# Fitting a Nanobody to a Strand Surface of DNA Polymerase V

A surface that mixes nonpolar side chains, exposed backbone and acidic loops poses a chemical problem: a binder has to displace water from the first while leaving the polar groups with partners. Such a site lay on the autoproteolytic subunit of the translesion error-prone DNA polymerase V of Gammaproteobacteria, and a series of nanobody (VHH) mutants was ranked against it. All structures and binding effects described here were inferred by computation rather than observed.

Target sequence: MSNTSQTITAMALPTTPAVQRPGVHPGKTAPSPQRQTGVRLYDTGIACGFPSPAQDYLEQRLSLDDICIRFPESTYLVRAEGHSMRDAGILDSDLLVVECCYPARHGDIVIATVDGAFTCKCLQLHPRPLLLPANPAFAPIDVDNEDMETVIFGVVRYAIHTL

Starting nanobody: QVQLVESGGGLVQAGGSLRLSCAASGFTSDYYLIAWFRRAPGKEREFVAYINTFISYTEYTDSVKGRFTISRDHAKNTVSLQMNSLRPEDTAVYYCAKLRIPLIPEYAYWGQGTRVTVSA

Predicted starting complex, target first:
Amino acid sequence: MSNTSQTITAMALPTTPAVQRPGVHPGKTAPSPQRQTGVRLYDTGIACGFPSPAQDYLEQRLSLDDICIRFPESTYLVRAEGHSMRDAGILDSDLLVVECCYPARHGDIVIATVDGAFTCKCLQLHPRPLLLPANPAFAPIDVDNEDMETVIFGVVRYAIHTL
Amino acid sequence: QVQLVESGGGLVQAGGSLRLSCAASGFTSDYYLIAWFRRAPGKEREFVAYINTFISYTEYTDSVKGRFTISRDHAKNTVSLQMNSLRPEDTAVYYCAKLRIPLIPEYAYWGQGTRVTVSA
């Protein structure tokens, strides 16, 4: 009935320093002066319905690694399979960028195992810790359920959908 | 049922080394998250080291980087903490924890702890 162990210290959010965590930023050595990485980013949106007037282009270049990979040593890729995450905007065969160096937060899409089987779910921490399906045909999973071994291995940051 | 047993604690002089072990049983997955925490007398429990065995990722609190190494012995299903260049401020009870959420101990399974004393 009393806090038998660990629950209070899990809220030691200062140990989850978004600012203090020494991330390996996608700070790569600058390319040689003769070789550019990344692709040009245009400053304005392009309307998908009607053609837009031509606008000034930025000379800014971005690499997809710079956008998607904040911590290369703690980031990994997995391929989504099936339709279980459709309502979360994750489609079959999407490439998922997963980070494992942050504590997962309420509302994050996570990669987890439940009794050893991998799954992708939405994490609810409040009012209690659940793994919520992104498909109404599936039931939520209680993270506190002592009859099941639930482990969250990482947080999905990006889904790369190939058209 | 998940159970964790720490061993390897003891008394050591400053500058010495100790190797702690965490023996785990009751896991249903080959992949897991293990962390070491420590509690010095009169202080709050603090994070020491973490391993994510799915991608072999490790993390350390700043005060132990370069001195402590967490590792997995796959054959024995144990996780070890090699502690080198020990200092008196490393004196604490060291706990092994199996985490359900990365770096959040709220829902962890805990061992009983092993005492480490570093004399000046």
């Amino acid at each position: 009935m009393s806090n038998t162990s660990q629950t209070i210290t899990a809220m030691a959010l200062p140990t989850t320093p978004a600012v203090q965590r020494p991330g390996v930023h996608p700070g790569k050595t600058a390319p040689s002066p003769q070789r550019q990485t990344g692709v040009r980013l245009y400053d304005t949106g392009i309307a998908c319905g009607f053609p837009s007037p031509a606008q000034d282009y930025l000379e800014q270049r971005l690499s997809l690694d710079d956008i998607c990979i904040r911590f290369p040593e703690s980031t990994y890729l997995v391929r989504a399979e099936g339709h279980s995450m459709r309502d979360a905007g994750i489609l079959d065969s999407d490439l998922l960028v997963v980070e494992c160096c942050y504590p997962a937060r309420h509302g994050d899409i996570v990669i987890a195992t439940v009794d050893g089987a991998f799954t992708c779910k939405c994490l609810q921490l409040h009012p209690r810790p659940l793994l919520l399906p992104a498909n109404p045909a599936f039931a939520p999973i209680d993270v506190d359920n002592e009859d099941m071994e639930t482990v969250i291995f990482g947080v999905v940051r990006y889904a790369i959908h190939t058209l | 049922q998940v159970q964790l047993v720490e061993s390897g604690g003891g008394l050591v002089q400053a500058g010495g080394s100790l190797r702690l072990s965490c023996a785990a049983s009751g896991f249903t997955s080959d992949y897991y998250l293990i962390a070491w925490f420590r509690r010095a007398p009169g202080k709050e429990r603090e994070f020491v080291a973490y391993i994510n065995t799915f991608i072999s990722y490790t993390e350390y609190t700043d005060s132990v980087k370069g001195r402590f190494t967490i590792s997995r012995d796959h054959a024995k299903n144990t996780v070890s903490l090699q502690m080198n260049s020990l200092r008196p401020e490393d004196t604490a009870v060291y706990y092994c924890a199996k985490l359900r959420i990365p770096l959040i101990p709220e829902y962890a399974y805990w061992g009983q702890g092993t005492r480490v004393t570093v004399s000046a």

Residues were numbered sequentially along each chain, without an antibody numbering scheme. Each mutant was compared with the parent sequence, meaning the best design up to that point.

## CDR2 and its neighboring loops

The mutation I55F altered the binder's Ile55, which rested against target Ser74, Tyr76 and Cys100. The predicted verdict was improved binding, and I55F entered the parent sequence. In a shifted pose, Phe55 left Ser74, kept the other partners and reached target Val78, Val98 and Phe153. Binder Glu59 and Leu103 both met target Cys101, while binder Phe54 lost target Tyr76. The ring probably filled a nonpolar recess too deep for isoleucine.

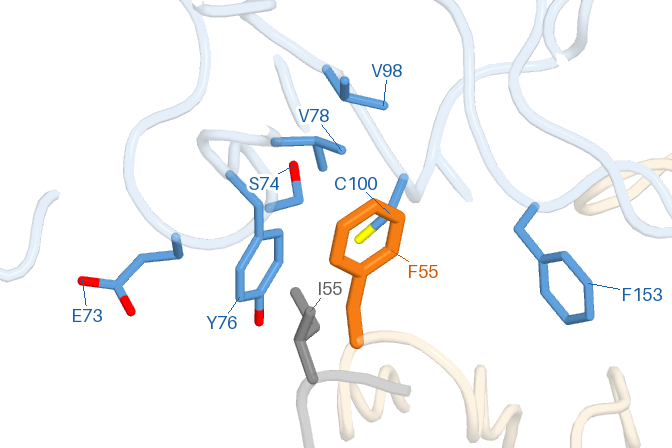
I55F is shown among target Tyr76, Val78, Val98, Cys100 and Phe153, with the old side chain gray, the new one orange and target residues blue. These views use one predicted model apiece and draw its polar contacts as dashes; the discussion ignores those that don't recur across predictions.

S29H+Y57L changed binder Ser29, whose backbone hydrogen-bonded to target Glu149, and binder Tyr57, which lay across target Glu73, Ser74, Tyr76, Cys100 and Cys101. Adding the pair was expected to weaken binding, so it was set aside. His29 hydrogen-bonded to Glu149 and touched target Asp115 and Gly116, but Leu57 retained only Ser74 and Cys100. Binder Thr28 also lost its backbone bond to Glu149, and binder Glu59 left Cys101. Either leucine's smaller footprint or a disturbed CDR1 could have been responsible.

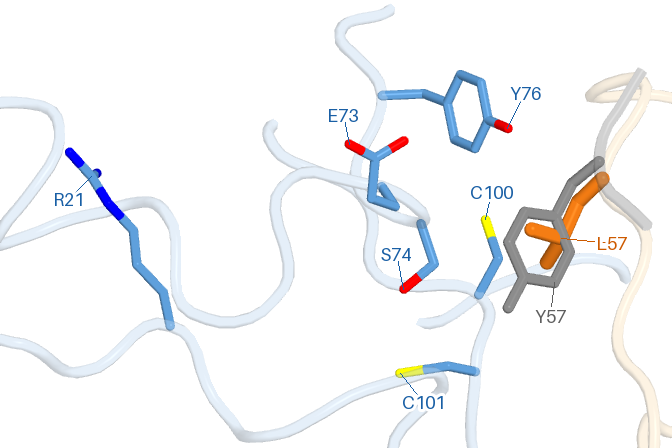
Y57L is shown beside target Glu73, Ser74, Tyr76, Cys100 and Cys101.

R100K+E106G lay in CDR3. Binder Arg100 formed a salt bridge with target Asp144 and hydrogen-bonded to the backbones of target Val143 and Ile152, whereas binder Glu106 only grazed target Ser5. Carrying both mutations, the binder formed a modelled interaction that roughly matched that of the parent sequence, and the pair was not retained. Lys100 kept the hydrogen bonds without the salt bridge, and Gly106 made only glancing contacts. This suggested that the salt bridge was dispensable, although opposing effects could have cancelled.

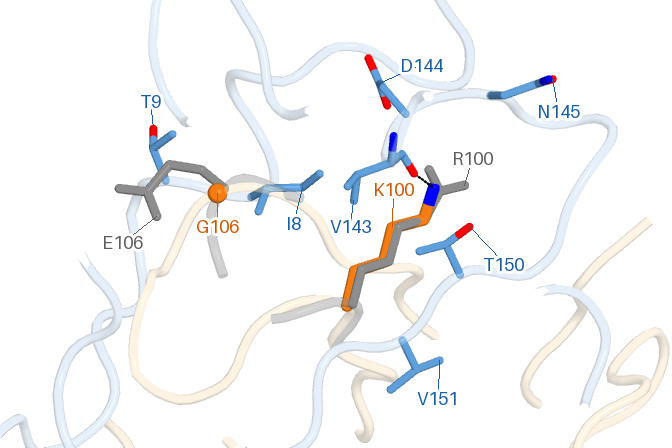
R100K+E106G is shown with target Ile8, Thr9, Val143 and Asp144.

F55E replaced the binder ring seated among target Tyr76, Val78, Val98, Cys100 and Phe153. The computed verdict was greatly reduced binding, and Phe55 stayed. The mutant could not be placed reliably on the target. A likely reason was the cost of stripping water from a carboxylate in a recess with no positive charge to balance it.

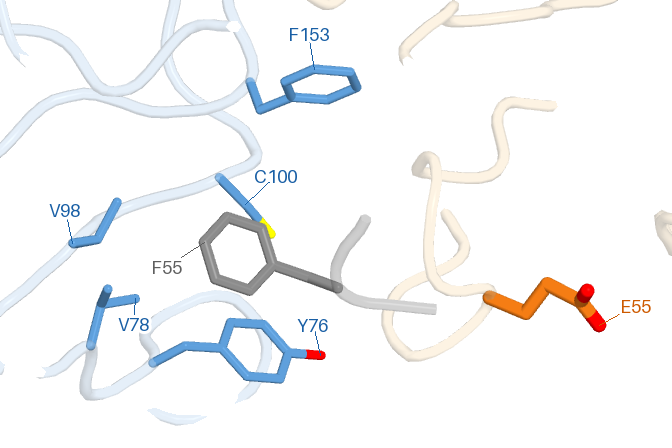
F55E is laid onto the earlier design's pose, among target Tyr76, Val78, Val98, Cys100 and Phe153.

## CDR3 along the target strand

R100K+P102M changed binder Arg100, with its bonds to target Val143, Asp144 and Ile152, together with binder Pro102, which leaned on target Ile152 and Phe153. Adding these mutations was predicted to make binding much tighter, and both joined I55F in the parent sequence.

Met102 formed a backbone-to-backbone hydrogen bond with Ile152 and contacted target Cys100, Ala104, Phe153, Gly154 and Val155. Lys100 kept all of arginine's bonds and also pressed against Val143. Binder Leu103 gained target Tyr102 and Pro103, and binder Ile104 gained target Ala104, while binder Tyr57 and Glu59 lost target Glu73 and Cys101, respectively. Proline has no amide hydrogen, so replacing it plausibly extended the pairing with the target strand while supplying a longer nonpolar side chain. The earlier neutral mutant containing R100K also pointed toward P102M, but neither mutation was tested alone.

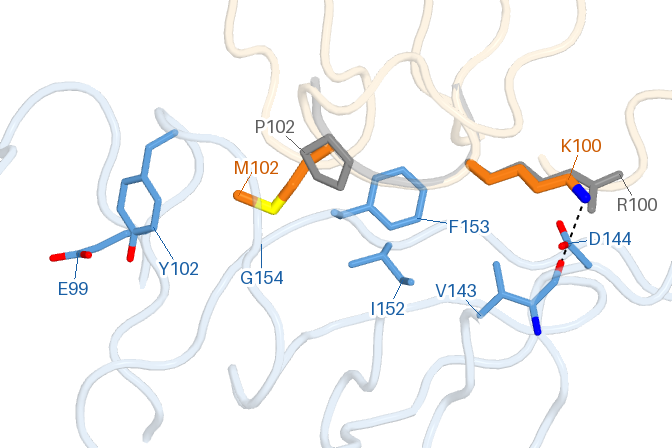
R100K+P102M is shown near target Val143, Asp144, Ile152, Phe153 and Gly154, with the old binder laid onto the new pose.

L103Q altered the binder leucine lying over target Cys101, Tyr102 and Pro103. With it, the predicted interaction was about as strong as that of the parent sequence, which kept Leu103. Gln103 held the same partners and added a hydrogen bond to the backbone of target Cys100, while binder Phe55 lost a backbone bond to target Tyr76. The new bond may simply have repaid the cost of desolvating the amide.

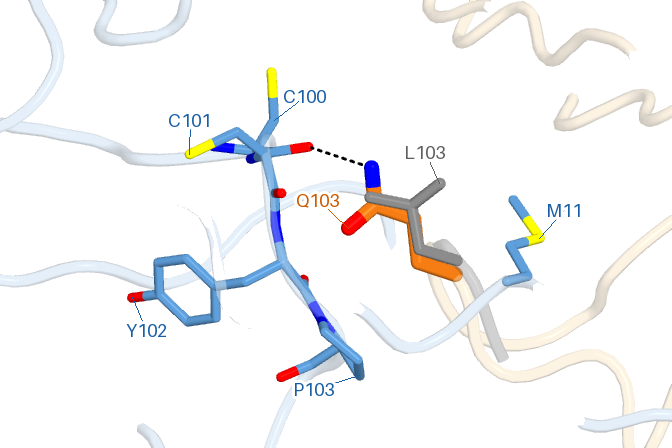
L103Q is shown beside target Cys100, Cys101, Tyr102 and Pro103, with the old binder laid onto the new pose.

## The patch at target Phe118 and Phe153

Y31T+F54H replaced binder Tyr31 and Phe54, each of which touched target Phe118 and Phe153. The modelled verdict was essentially unchanged binding, and neither mutation was kept. His54 reached both target rings, but Thr31 reached only Phe153. Partial coverage of this patch apparently sufficed.

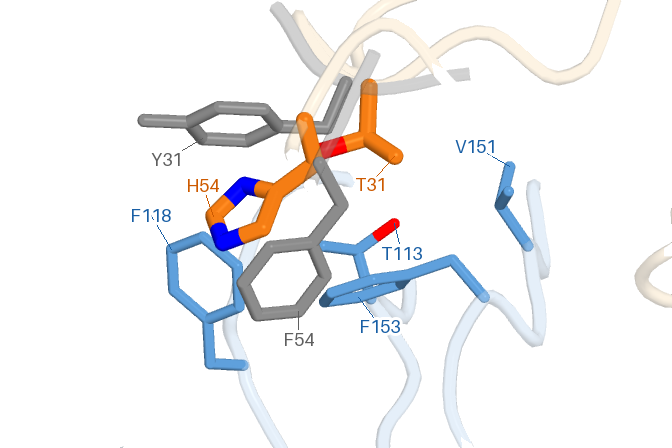
Y31T+F54H is shown near target Thr113, Phe118, Val151 and Phe153, with the old binder laid onto the new pose.

Y31R changed only binder Tyr31, against the same target rings. Adding it was expected to make little difference to binding, and the parent sequence stood. Arg31, like threonine, kept Phe153 and gave up Phe118. Tolerance of both a small polar residue and a long charged one suggested a position partly open to solvent.

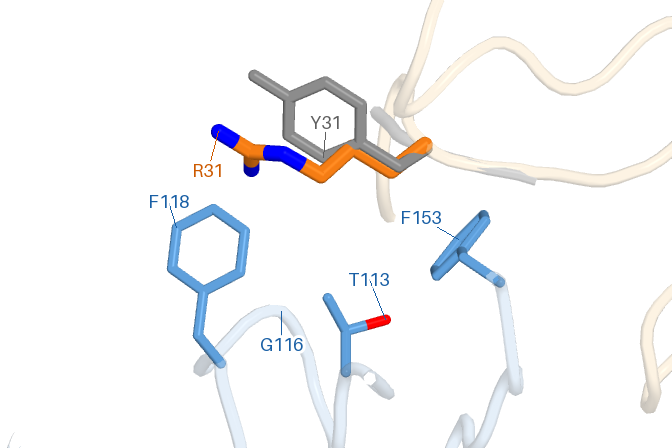
Y31R is shown near target Thr113, Gly116, Phe118 and Phe153, with the old binder laid onto the new pose.

## The flanks of CDR3

I101V shortened binder Ile101, which sat against target Ile152. Carrying it, the binder formed a computed interaction comparable to that of the parent sequence, and Ile101 was retained. Val101 still met Ile152, so the missing carbon probably contributed little. A hydrogen bond from binder Tyr109 to target Glu146 disappeared without evident cost.

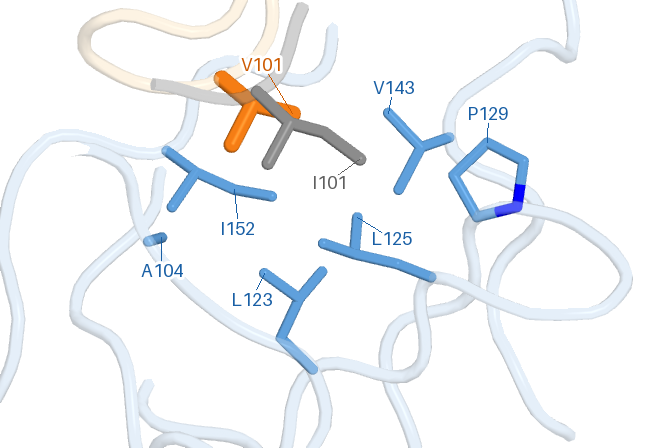
I101V is shown among target Leu123, Leu125, Pro129, Val143 and Ile152.

Y107V replaced the binder tyrosine resting on target Pro129. The predicted verdict was reduced binding, so Tyr107 stayed. Val107 lost Pro129 and merely brushed target Asp144. Binder Lys100 lost its salt bridge, binder Ser29 its backbone bond to target Glu149, and binder Ile104 its contact with target Ala104. Aromatic rings stack well on proline, and this one may also have steadied CDR3.

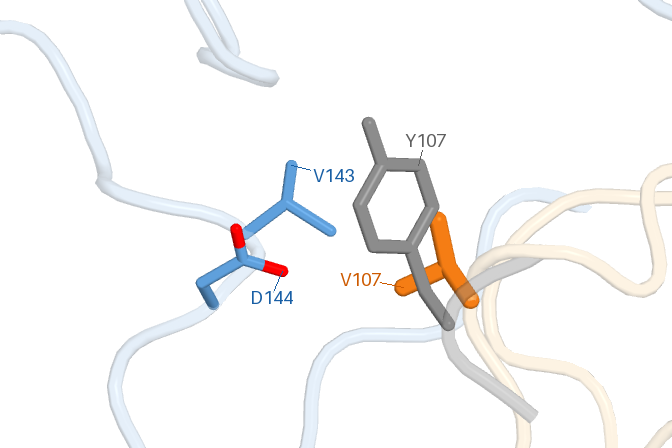
Y107V is shown near target Val143 and Asp144, with the old binder laid onto the new pose.

L99P changed binder Leu99, which made only marginal contact with target Val151. Adding it was predicted to weaken binding severely, and it was discarded. No dependable pose emerged, and so slight a contact could not explain the loss. Proline restricts backbone angles and removes an amide hydrogen, so it may have distorted the start of CDR3.

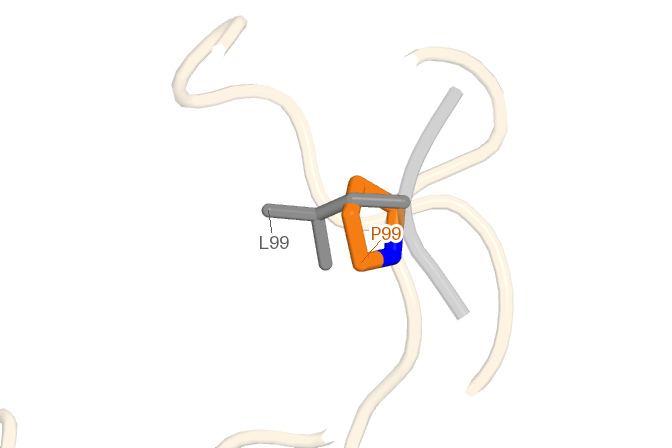
L99P is shown with no target residue close enough to be drawn.

## CDR1 and the CDR2 aromatics

F54M exchanged the binder ring touching target Phe118 and Phe153 for a flexible thioether. Carrying it, the binder was expected to hold the target about as well as the parent sequence, which kept Phe54. Met54 preserved both contacts, although binder Tyr109 lost its bond to target Glu146. Together with the His54 mutant, this suggested that covering the patch did not require a phenyl ring.

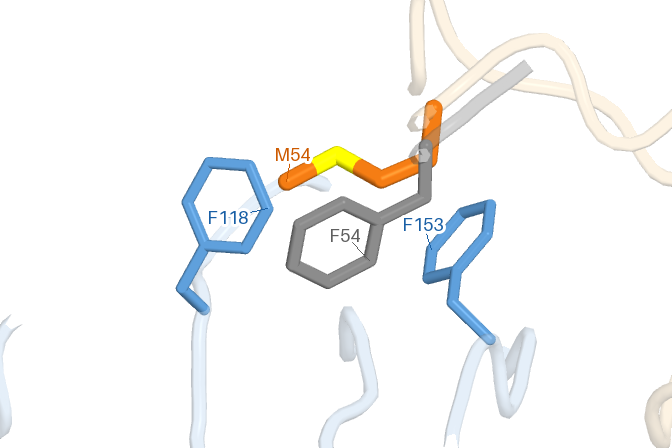
F54M is shown against target Phe118 and Phe153, with the old binder laid onto the new pose.

T28V altered binder Thr28, which hydrogen-bonded to target Glu149 through both backbone and side chain. The computed verdict was about the same binding, and the mutation was not adopted. Val28 found no steady partner and the pose shifted. Binder Phe55 and Tyr109 lost their hydrogen bonds, and binder Ile104 left target Ala104. The Glu149 bonds were probably worth little because water could replace them.

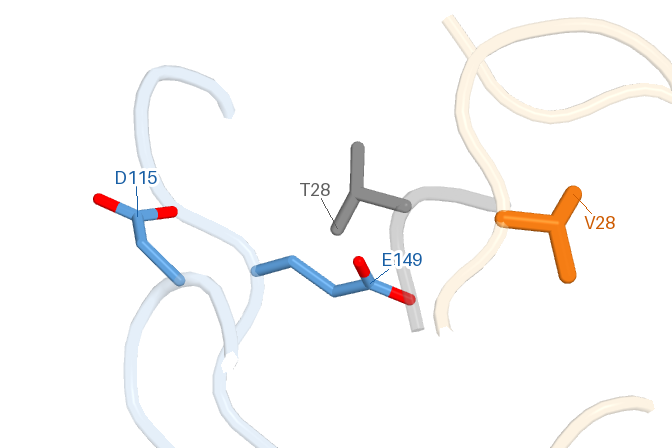
T28V is shown near target Asp115 and Glu149.

F55Y put a hydroxyl on the binder ring enclosed by target Tyr76, Val78, Val98, Cys100 and Phe153. Adding it was expected to loosen binding, and Phe55 remained. Tyr55 kept the backbone bond to Tyr76 and most of the packing but lost Val78, and binder Tyr109 again lost its bond. As with glutamate, though less severely, a polar group seemed ill suited to this recess.

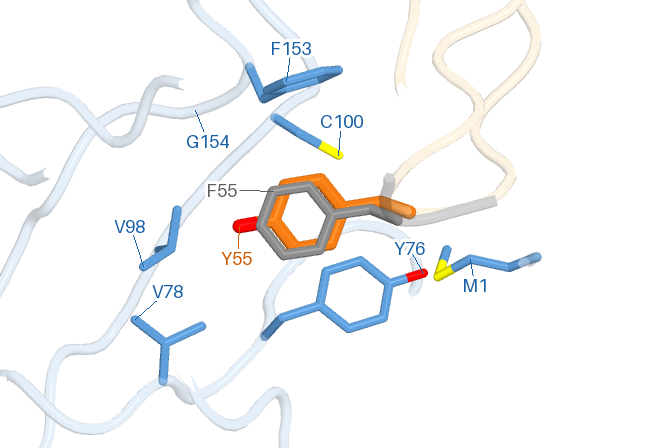
F55Y is shown among target Tyr76, Val78, Val98, Cys100 and Phe153.

T28E placed an acid where binder Thr28 bonded to target Glu149. The mutant's predicted interaction roughly equalled that of the parent sequence, which was left unchanged. Glu28 made no lasting contact, and binder Ser29 lost its backbone bond to Glu149. The carboxylate presumably escaped repulsion by remaining in solvent.

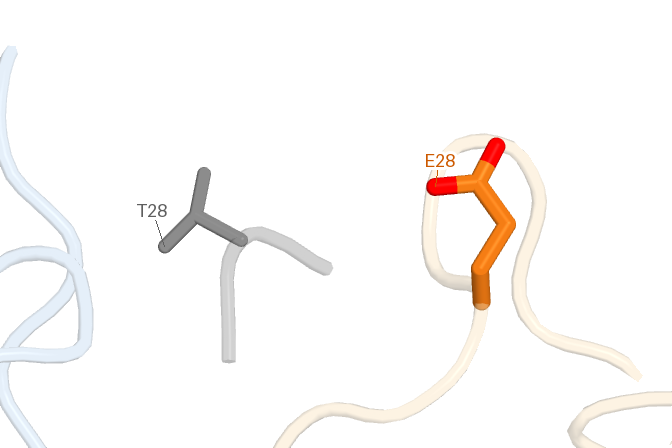
T28E is shown with the old binder laid onto the new pose and no target residue close enough to be drawn.

Y31F+L33D changed binder Tyr31, on target Phe118 and Phe153, and binder Leu33, on target Val151 and Phe153. The modelled verdict was sharply reduced binding, and the pair was rejected. No trustworthy pose was obtained. Because position 31 had tolerated more drastic changes, burial of Asp33 against nonpolar residues was the likelier cause, though no mutant isolated it.

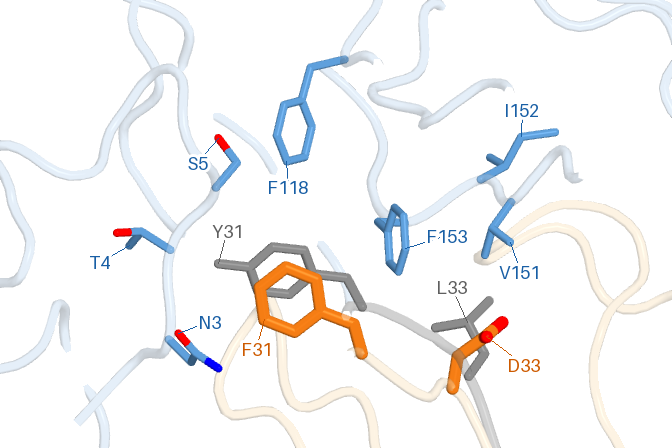
Y31F+L33D is laid onto the earlier design's pose, near target Phe118, Val151, Ile152 and Phe153.

## The interface as a whole

The best design carried I55F+R100K+P102M. It was predicted to bind far better than the starting nanobody, through a confidently modelled interface.

Final nanobody: QVQLVESGGGLVQAGGSLRLSCAASGFTSDYYLIAWFRRAPGKEREFVAYINTFFSYTEYTDSVKGRFTISRDHAKNTVSLQMNSLRPEDTAVYYCAKLKIMLIPEYAYWGQGTRVTVSA

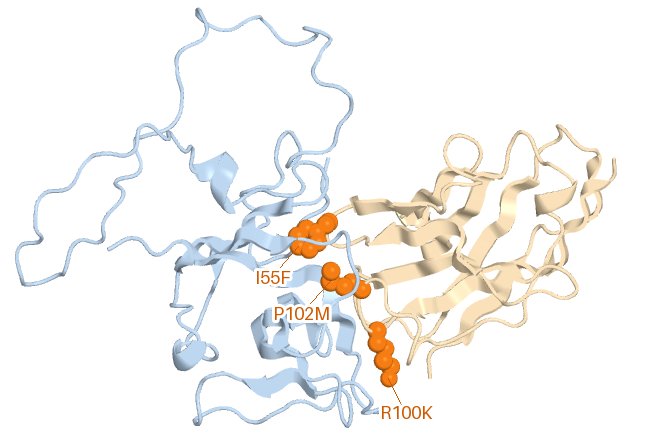
The whole final complex is shown with the target pale blue, the binder pale orange and the side chains changed by I55F+R100K+P102M as orange spheres.

The predictions favored a binder that combined nonpolar packing with backbone pairing. At binder position 55, phenylalanine outranked isoleucine, tyrosine and glutamate in the recess by target Val78 and Val98. In CDR3, the favored pair was Lys100 with Met102, both bonded through their backbones to target Ile152, with the lysine facing an acidic loop and the methionine lying along the strand. Tyrosine was preferred to valine at binder position 107, and a nonpolar residue probably mattered at 33.

Binder positions 28, 31, 54, 101 and 103 accepted substitutions with little predicted effect, even when hydrogen bonds were gained or lost. The predictions argued against polar or charged groups at binder position 55, a small side chain at 107 and proline at 99. Less certainly, since these were seen only in paired changes, they also disfavored proline at 102, an acid at 33 and the combination of histidine at 29 with leucine at 57.